The binder covers a mostly helical surface on the J domain of mouse DnaJ homolog subfamily C member 11, where aromatic and sulfur-containing side chains lie among charged and polar ones. It is a nanobody of 123 residues, meeting the target with its three variable loops (CDR1 to CDR3) and part of its framework.

Target sequence: DYYSLLNVRREASSEELKAAYRRLCMLYHPDKHRDPELKSQAERLFNLVHQAYEVLSDPQTRAIYDIYG

Starting binder: QVQLQESGGGLVQAGGSLRLSCTTSGLTSNGFYLSWFRQAPGEEREFVGAIYWRVDLTDYADSVKGRFTISRDNAKNTFYLQMNSLKTEDTAVYYCAARVYRRGSGGYSKDYWGQGTQVTVSS

This is the structural model for those sequences.
């Protein structure tokens, strides 16, 4: 679930969502990993985190997600 | 169709400053982040820093933190790497690379690279 991916509550504000996303970008930035396997894992997780943020950061797509999943 | 071109490289004395530019085309609002890398002869490509311009986040490698700054000019589709207090170990070819998120089932990203620009720091 997208809220779990961002480690936030379902009630998170836009500001809380942005802050959570920024923290995850800092932690999981793929280009900071030299080991190819670790980089690949970071890329997969980071793509999921980005997808969650794209949906939840827009009020319209967030509302749709909250209804239909 | 995303294209990146670095410019601004050259010869500079240690302690000096230099600003690199990364001019982008085809990089739409779907752009994810842009990174700067560098590679000295015989060495692996090294991360320098990144900018997530949509969330106002920059991050840097420890070796350049406090000396290098990444910024963006929205109107010109251009990203900058401002390099201050340059050291001879900063000598390298510098590359910009953009990561673009592609929508669809599973979501994928693709990296686009510039050709590089040479920075030479003399003692």
């Amino acid at each position: 679930d997208y809220y779990s991916l961002l480690n936030v509550r379902r009630e998170a504000s836009s500001e809380e969502l942005k802050a959570a996303y920024r923290r995850l970008c800092m932690l999981y930035h793929p280009d900071k990993h030299r080991d190819p396997e670790l980089k690949s894992q970071a890329e997969r997780l980071f793509n999921l985190v980005h997808q969650a943020y794209e949906v939840l950061s827009d009020p319209q797509t967030r509302a749709i997600y909250d209804i239909y999943g | 169709q995303v294209q990146l071109q670095e410019s601004g490289g050259g010869l500079v004395q240690a302690g000096g400053s230099l600003r690199l530019s990364c001019t982008t085309s085809g990089l739409t609002s779907n752009g994810f982040y842009l990174s700067w890398f560098r590679q000295a002869p015989g060495e692996e490509r090294e991360f320098v820093g990144a900018i997530y311009w949509r969330v106002d986040l920059t991050d840097y490698a420890d070796s350049v933190k406090g000396r290098f700054t990444i910024s963006r000019d929205n109107a010109k589709n251009t990203f900058y790497l401002q390099m201050n207090s340059l050291k001879t170990e900063d000598t390298a070819v510098y590359y910009c690379a953009a990561r673009v998120y592609r929508r669809g089932s599973g979501g994928y990203s693709k990296d686009y690279w510039g050709q590089g620009t040479q920075v030479t720091v003399s003692s």

Residues are numbered sequentially along each chain, not by an antibody convention. All structures and changes in binding described here are computed, not measured. Each variant is compared with the parent sequence, the best design up to that point.

## Variant 1: Y52L and Y101F

In CDR2, the binder's Y52 rests against target C25, H29 and F46 and hydrogen-bonds to H29. In CDR3, Y101 lies against target H50 and Q51. What Y52L and Y101F do together is sharply reduce predicted binding. No reliable complex emerges, and either edit could be responsible.

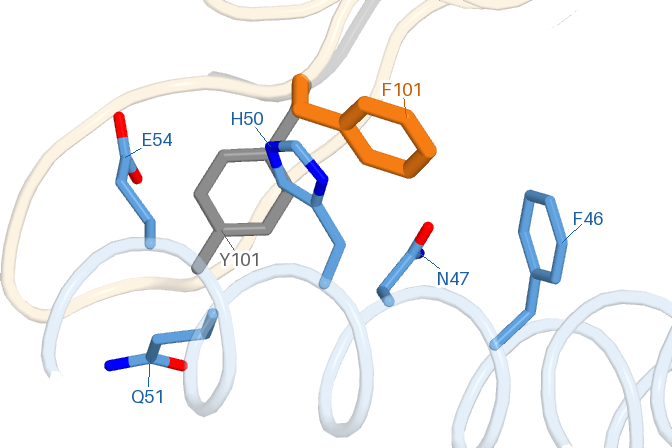
Y101F near target N47, H50 and Q51, with the old side chain gray, the new one orange and target residues blue. Throughout, dashed lines are the polar contacts of just the one model drawn; the text counts only contacts that most of the models share.

## Variant 2: Y101F

This edit alone removes the hydroxyl from the ring beside target H50 and Q51. With Y101F in place, predicted binding stays about level, and the edit is not kept. The phenylalanine touches target N47 and H50, so the hydroxyl appears dispensable.

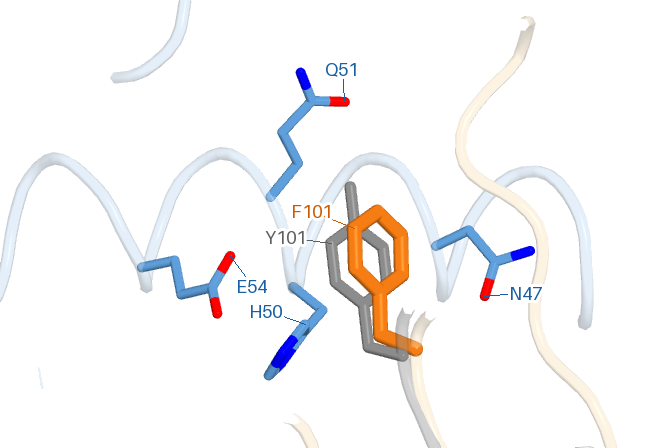
Y101F with target N47, H50, Q51 and E54.

## Variant 3: Y52L

Leucine replaces the tyrosine that meets target C25, H29 and F46. When Y52L goes into the binder, predicted affinity falls steeply. The binder cannot be placed with confidence, and this edit suffices to explain variant 1. Leucine probably cannot replace the broad ring and its hydrogen bond to H29.

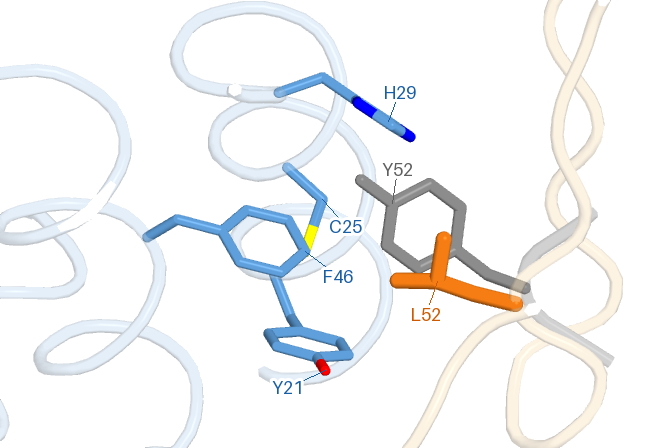
Y52L with target Y21, C25, H29 and F46.

## Variant 4: R54Y, D59G and Y101R

In CDR2, R54 forms a salt bridge with target E54, while D59 forms one with target K32 and touches M26. Y101 lies against target H50 and Q51. What R54Y, D59G and Y101R do is greatly weaken predicted binding. There is no trustworthy structure to inspect. Losing the charge pairs could matter, as could losing the ring, but the effects cannot be separated.

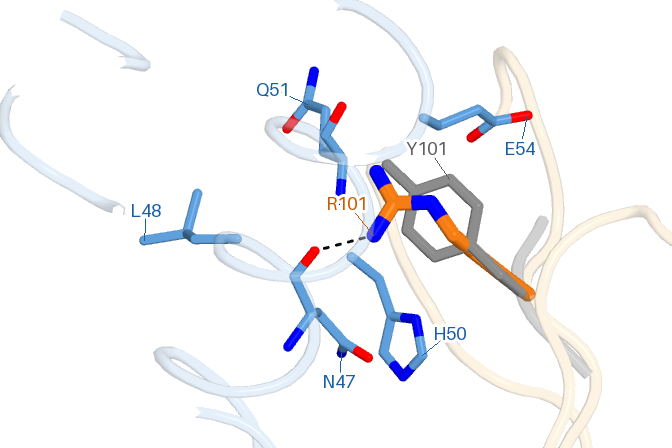
Y101R with target N47, H50, Q51 and E54.

## Variant 5: F32L and Y101F

The binder's F32, in CDR1, sits against target F46 and H50, and Y101 also touches H50. With F32L and Y101F in place, predicted binding rises, and this variant becomes the parent sequence.

L32 keeps the same partners, and F101 meets target N47, H50 and Q51. Binder Y33 gains contact with target P30, while the salt bridge from R54 disappears. Since Y101F alone changes little, F32L probably supplies the gain, on its own or through the pairing. A smaller side chain may let the loops settle better around H50.

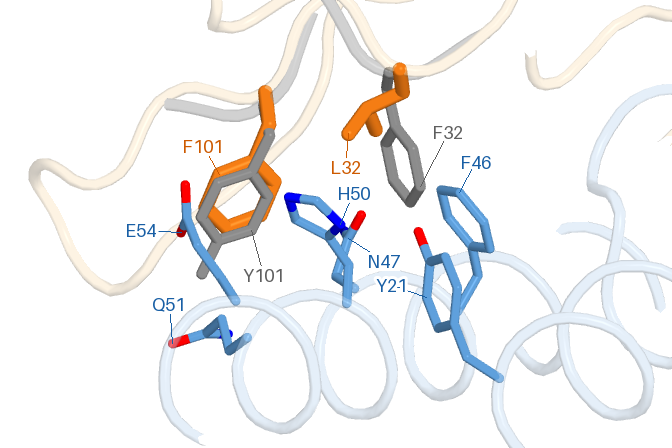
F32L and Y101F with target F46, N47, H50 and Q51.

## Variant 6: Y33W and Y52V

Binder Y33, in CDR1, contacts target H29, P30 and F46, sharing H29 and F46 with Y52. When Y33W and Y52V are introduced, predicted affinity drops far below that of the parent sequence. No dependable binding arrangement is found. Valine, like leucine, lacks the ring and hydroxyl at position 52, which could explain the loss whatever tryptophan does at 33.

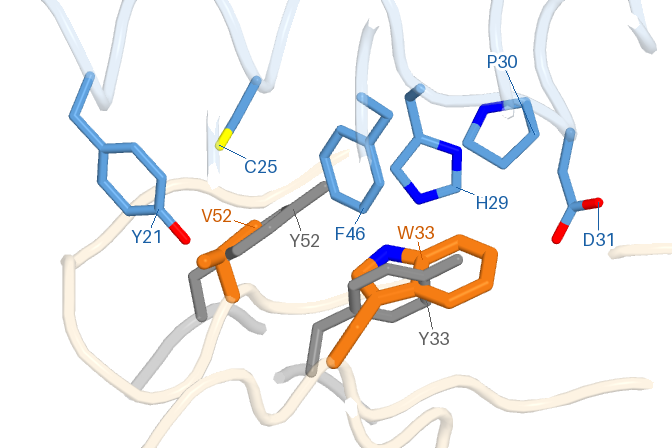
Y33W and Y52V with target C25, H29, P30 and F46.

## Variant 7: S35K and D56S

The binder's S35, in CDR1, hydrogen-bonds to target D31. D56, in CDR2, forms a salt bridge with target K18 and a backbone hydrogen bond with R22. What S35K and D56S do is reduce predicted binding.

K35 makes a salt bridge with D31, and S56 keeps the backbone bond but loses the charge pair with K18. The new bridge may not repay the loss of the old one, or lysine may be awkwardly long for a serine's place.

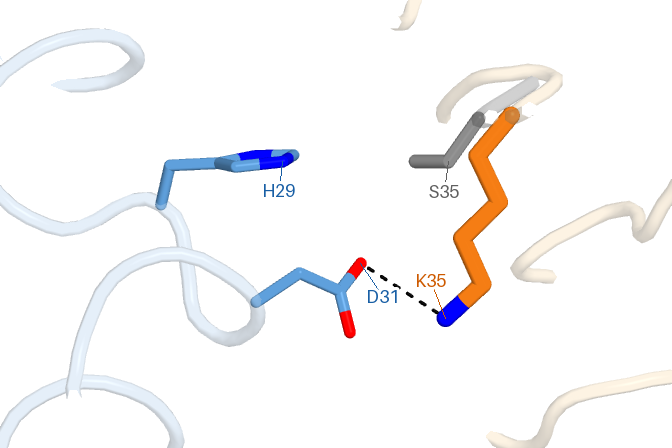
S35K with target H29 and D31.

## Variant 8: Y33R, V55T and R102N

Y33 lies against target H29, P30 and F46. V55, in CDR2, nestles among target K18, Y21, R22 and Y53, and R102, in CDR3, has no lasting partner. With Y33R, V55T and R102N in place, predicted binding falls heavily. The modelled complex is too uncertain to read. Greater polarity at the packed positions 33 and 55 is a plausible cause, though no edit is isolated.

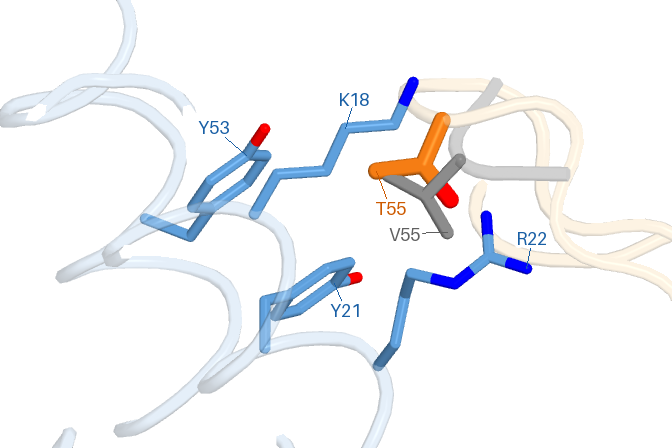
V55T with target K18, Y21, R22 and Y53.

## Variant 9: Y52W and R99S

Y52 is the ring hydrogen-bonded to target H29. R99, in CDR3, touches target P30 and forms a salt bridge with E43, despite lying near the positive K39. When the binder takes Y52W and R99S, predicted affinity falls a long way.

W52 still meets target C25, H29 and F46, but without the hydrogen bond. S99 makes no sustained contact, and binder S109 loses its bond to target N47. Ring packing alone seems insufficient to offset these polar losses, although either edit might dominate.

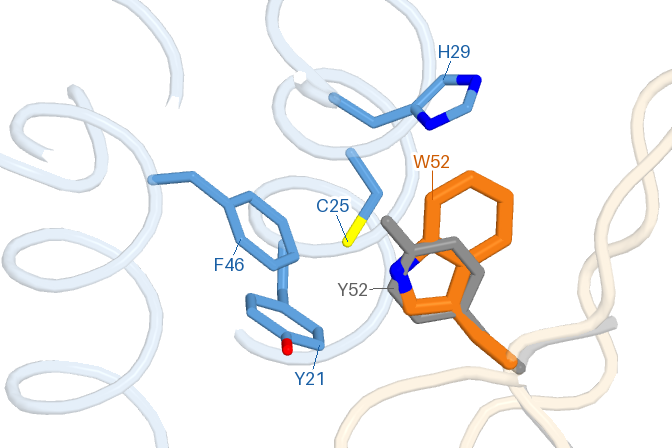
Y52W with target Y21, C25, H29 and F46.

## Variant 10: Y33V and F101Y

Y33 covers target H29, P30 and F46, while F101 covers N47, H50 and Q51. What Y33V and F101Y do is cut predicted binding severely. The binder finds no well-defined position. Tyrosine and phenylalanine are nearly equivalent at 101 in variant 2, so suspicion falls on the loss of the ring at 33.

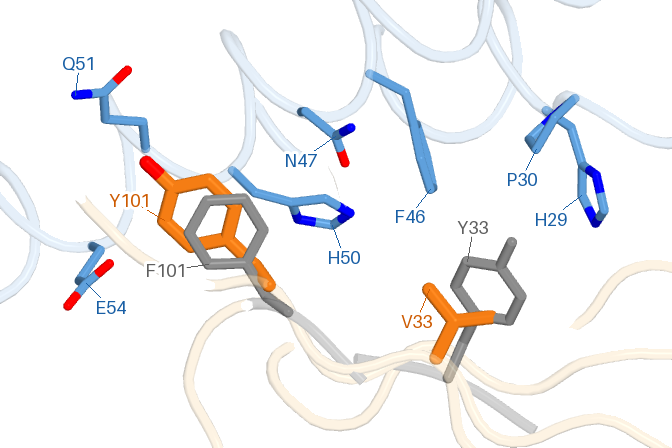
Y33V and F101Y with target H29, P30, F46, N47, H50 and Q51.

## Variant 11: D59M, R102D and D111T

D59 pairs with target K32. In CDR3, R102 has no regular contact, and D111 lies near target D31, another negative charge. With D59M, R102D and D111T in place, predicted binding rises, and all three pass into the parent sequence.

M59 trades the salt bridge for packing against target M26, H29 and K32. Neither D102 nor T111 holds a contact, but the like-charge encounter with D31 is gone. Broader packing and reduced repulsion may both help, and the credit cannot be divided.

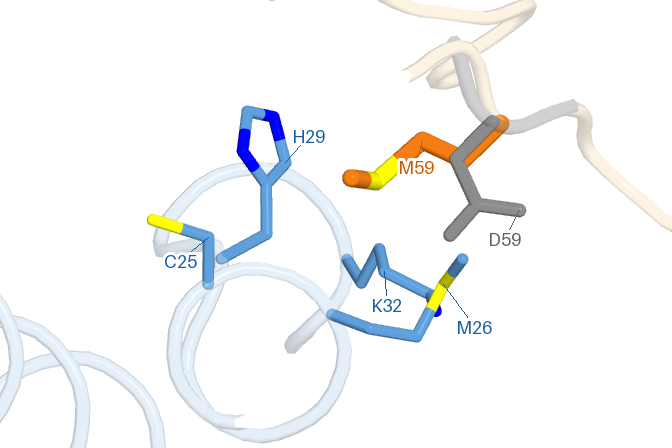
D59M with target C25, M26, H29 and K32.

## Variant 12: G31V

The binder's G31, in CDR1, has no persistent contact with the target. When G31V is added, predicted affinity rises, and the edit joins the parent sequence.

V31 makes no stable contact either, so direct packing does not explain the gain. Nearby, Y33 acquires a hydrogen bond to target D31. Valine may restrict a flexible loop in a way that positions this tyrosine.

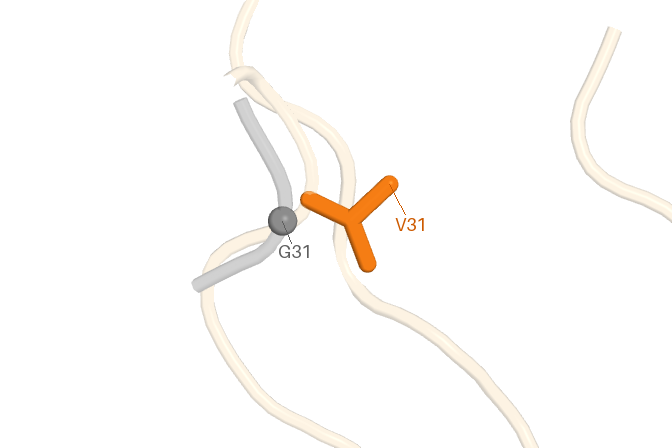
G31V, with no target residue close enough to be drawn.

## Variant 13: Y33N and F101L

Y33 now touches target H29, P30, D31 and F46 and hydrogen-bonds to D31. F101 rests on target N47, H50 and Q51. What Y33N and F101L do is lower predicted binding drastically. No credible complex results. Both edits replace a ring with a smaller side chain, so lost packing at either site could be the cause.

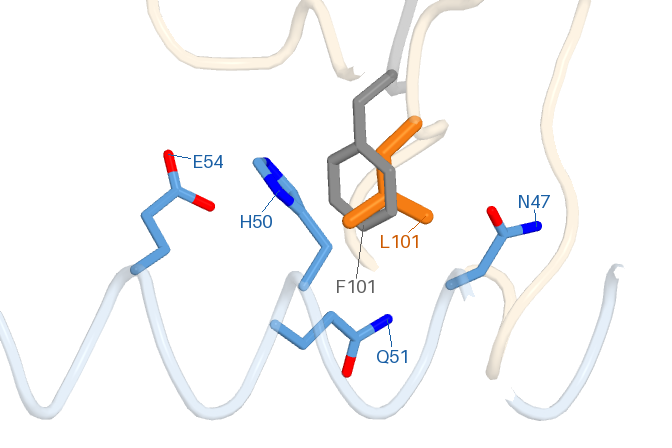
F101L with target N47, H50, Q51 and E54.

## Variant 14: Y108G

Binder Y108, in CDR3, only grazes target N47. With Y108G in place, predicted binding stays roughly level, and the parent sequence is retained. Glycine has the same marginal contact, suggesting that this ring contributes little to recognition.

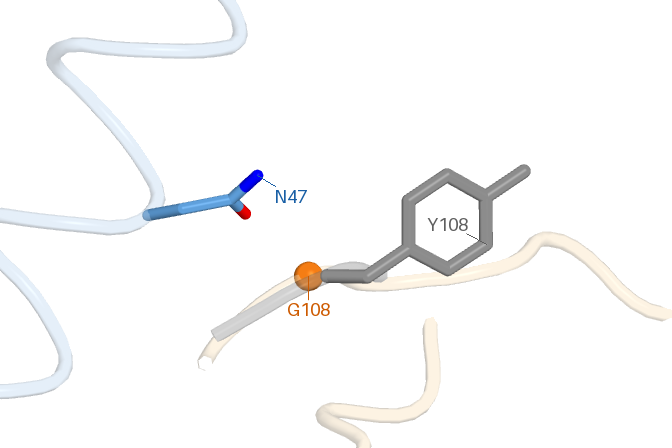
Y108G beside target N47.

## Variant 15: V55T and G107A

V55 fits among target K18, Y21, R22 and Y53, while G107, in CDR3, makes a backbone hydrogen bond to target N47. When V55T and G107A enter the binder, predicted affinity falls markedly.

Both keep their backbone bonds, to R22 and N47 respectively, but T55 packs only against K18 and Y21. Its neighbour D56 loses its links to K18 and R22, and S35 its bond to target D31. A hydroxyl in place of a methyl may unsettle CDR2, consistent with variant 8, though G107A could also contribute.

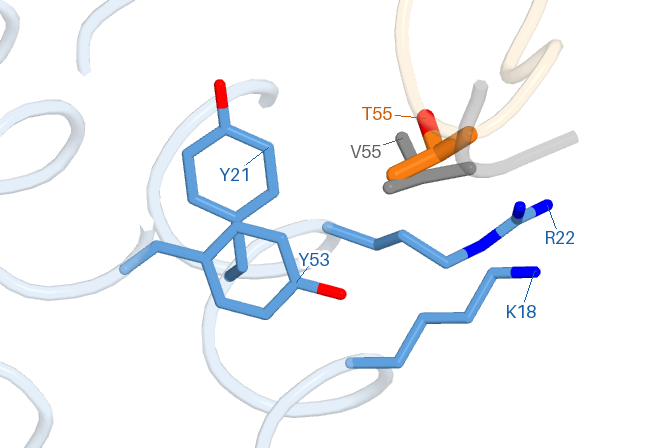
V55T with target K18, Y21, R22 and Y53.

## Variant 16: D56L

D56 pairs with target K18 and makes a backbone hydrogen bond with R22. What D56L does is strongly reduce predicted binding. The backbone bond survives, but the salt bridge goes, and V55 loses touch with target Y53. Together with variant 7, this suggests that a negative charge suits this basic patch.

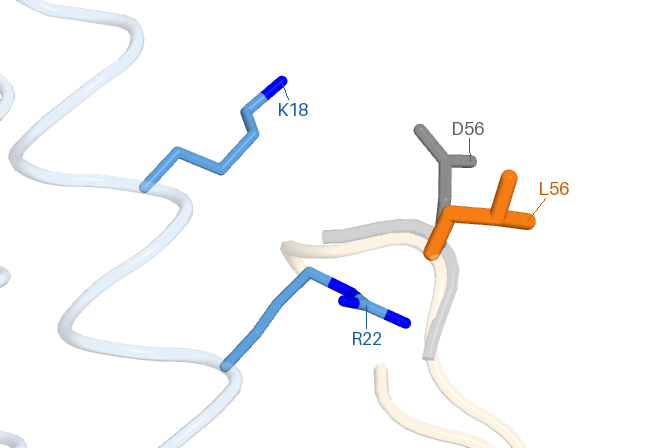
D56L with target K18 and R22.

## The resulting design

The best design overall is variant 12, which carries G31V, F32L, D59M, Y101F, R102D and D111T. Its predicted binding is far better than that of the starting binder, and its interface is modelled with confidence.

Final binder: QVQLQESGGGLVQAGGSLRLSCTTSGLTSNVLYLSWFRQAPGEEREFVGAIYWRVDLTMYADSVKGRFTISRDNAKNTFYLQMNSLKTEDTAVYYCAARVFDRGSGGYSKTYWGQGTQVTVSS

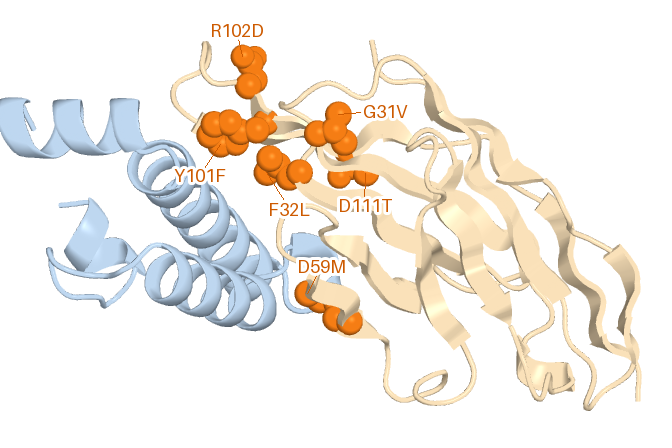
The final complex, with the target pale blue, the binder pale orange and side chains that differ from the start as orange spheres.

The predictions favor tyrosines at binder positions 52 and 33, packing around target H29 and F46 and hydrogen-bonding to H29 and D31 respectively. They also favor aspartate at 56, facing target K18. The evidence is direct for 52 and 56, whereas 33 changes only alongside other edits. Combined edits likewise support valine at 55 near target Y21 and Y53, serine at 35 by D31, and arginine at 99 opposite E43.

Around this core, the favored design has leucine at 32 and an aromatic ring at 101 beside target H50, methionine at 59 against H29 and K32, and a neutral residue at 111. Valine is preferred to glycine at 31 without touching the target, and the ring at 108 appears expendable. The changes to avoid, by these predictions, are removing either central tyrosine, making position 55 polar, and giving up the charge pairs with target K18 and E43.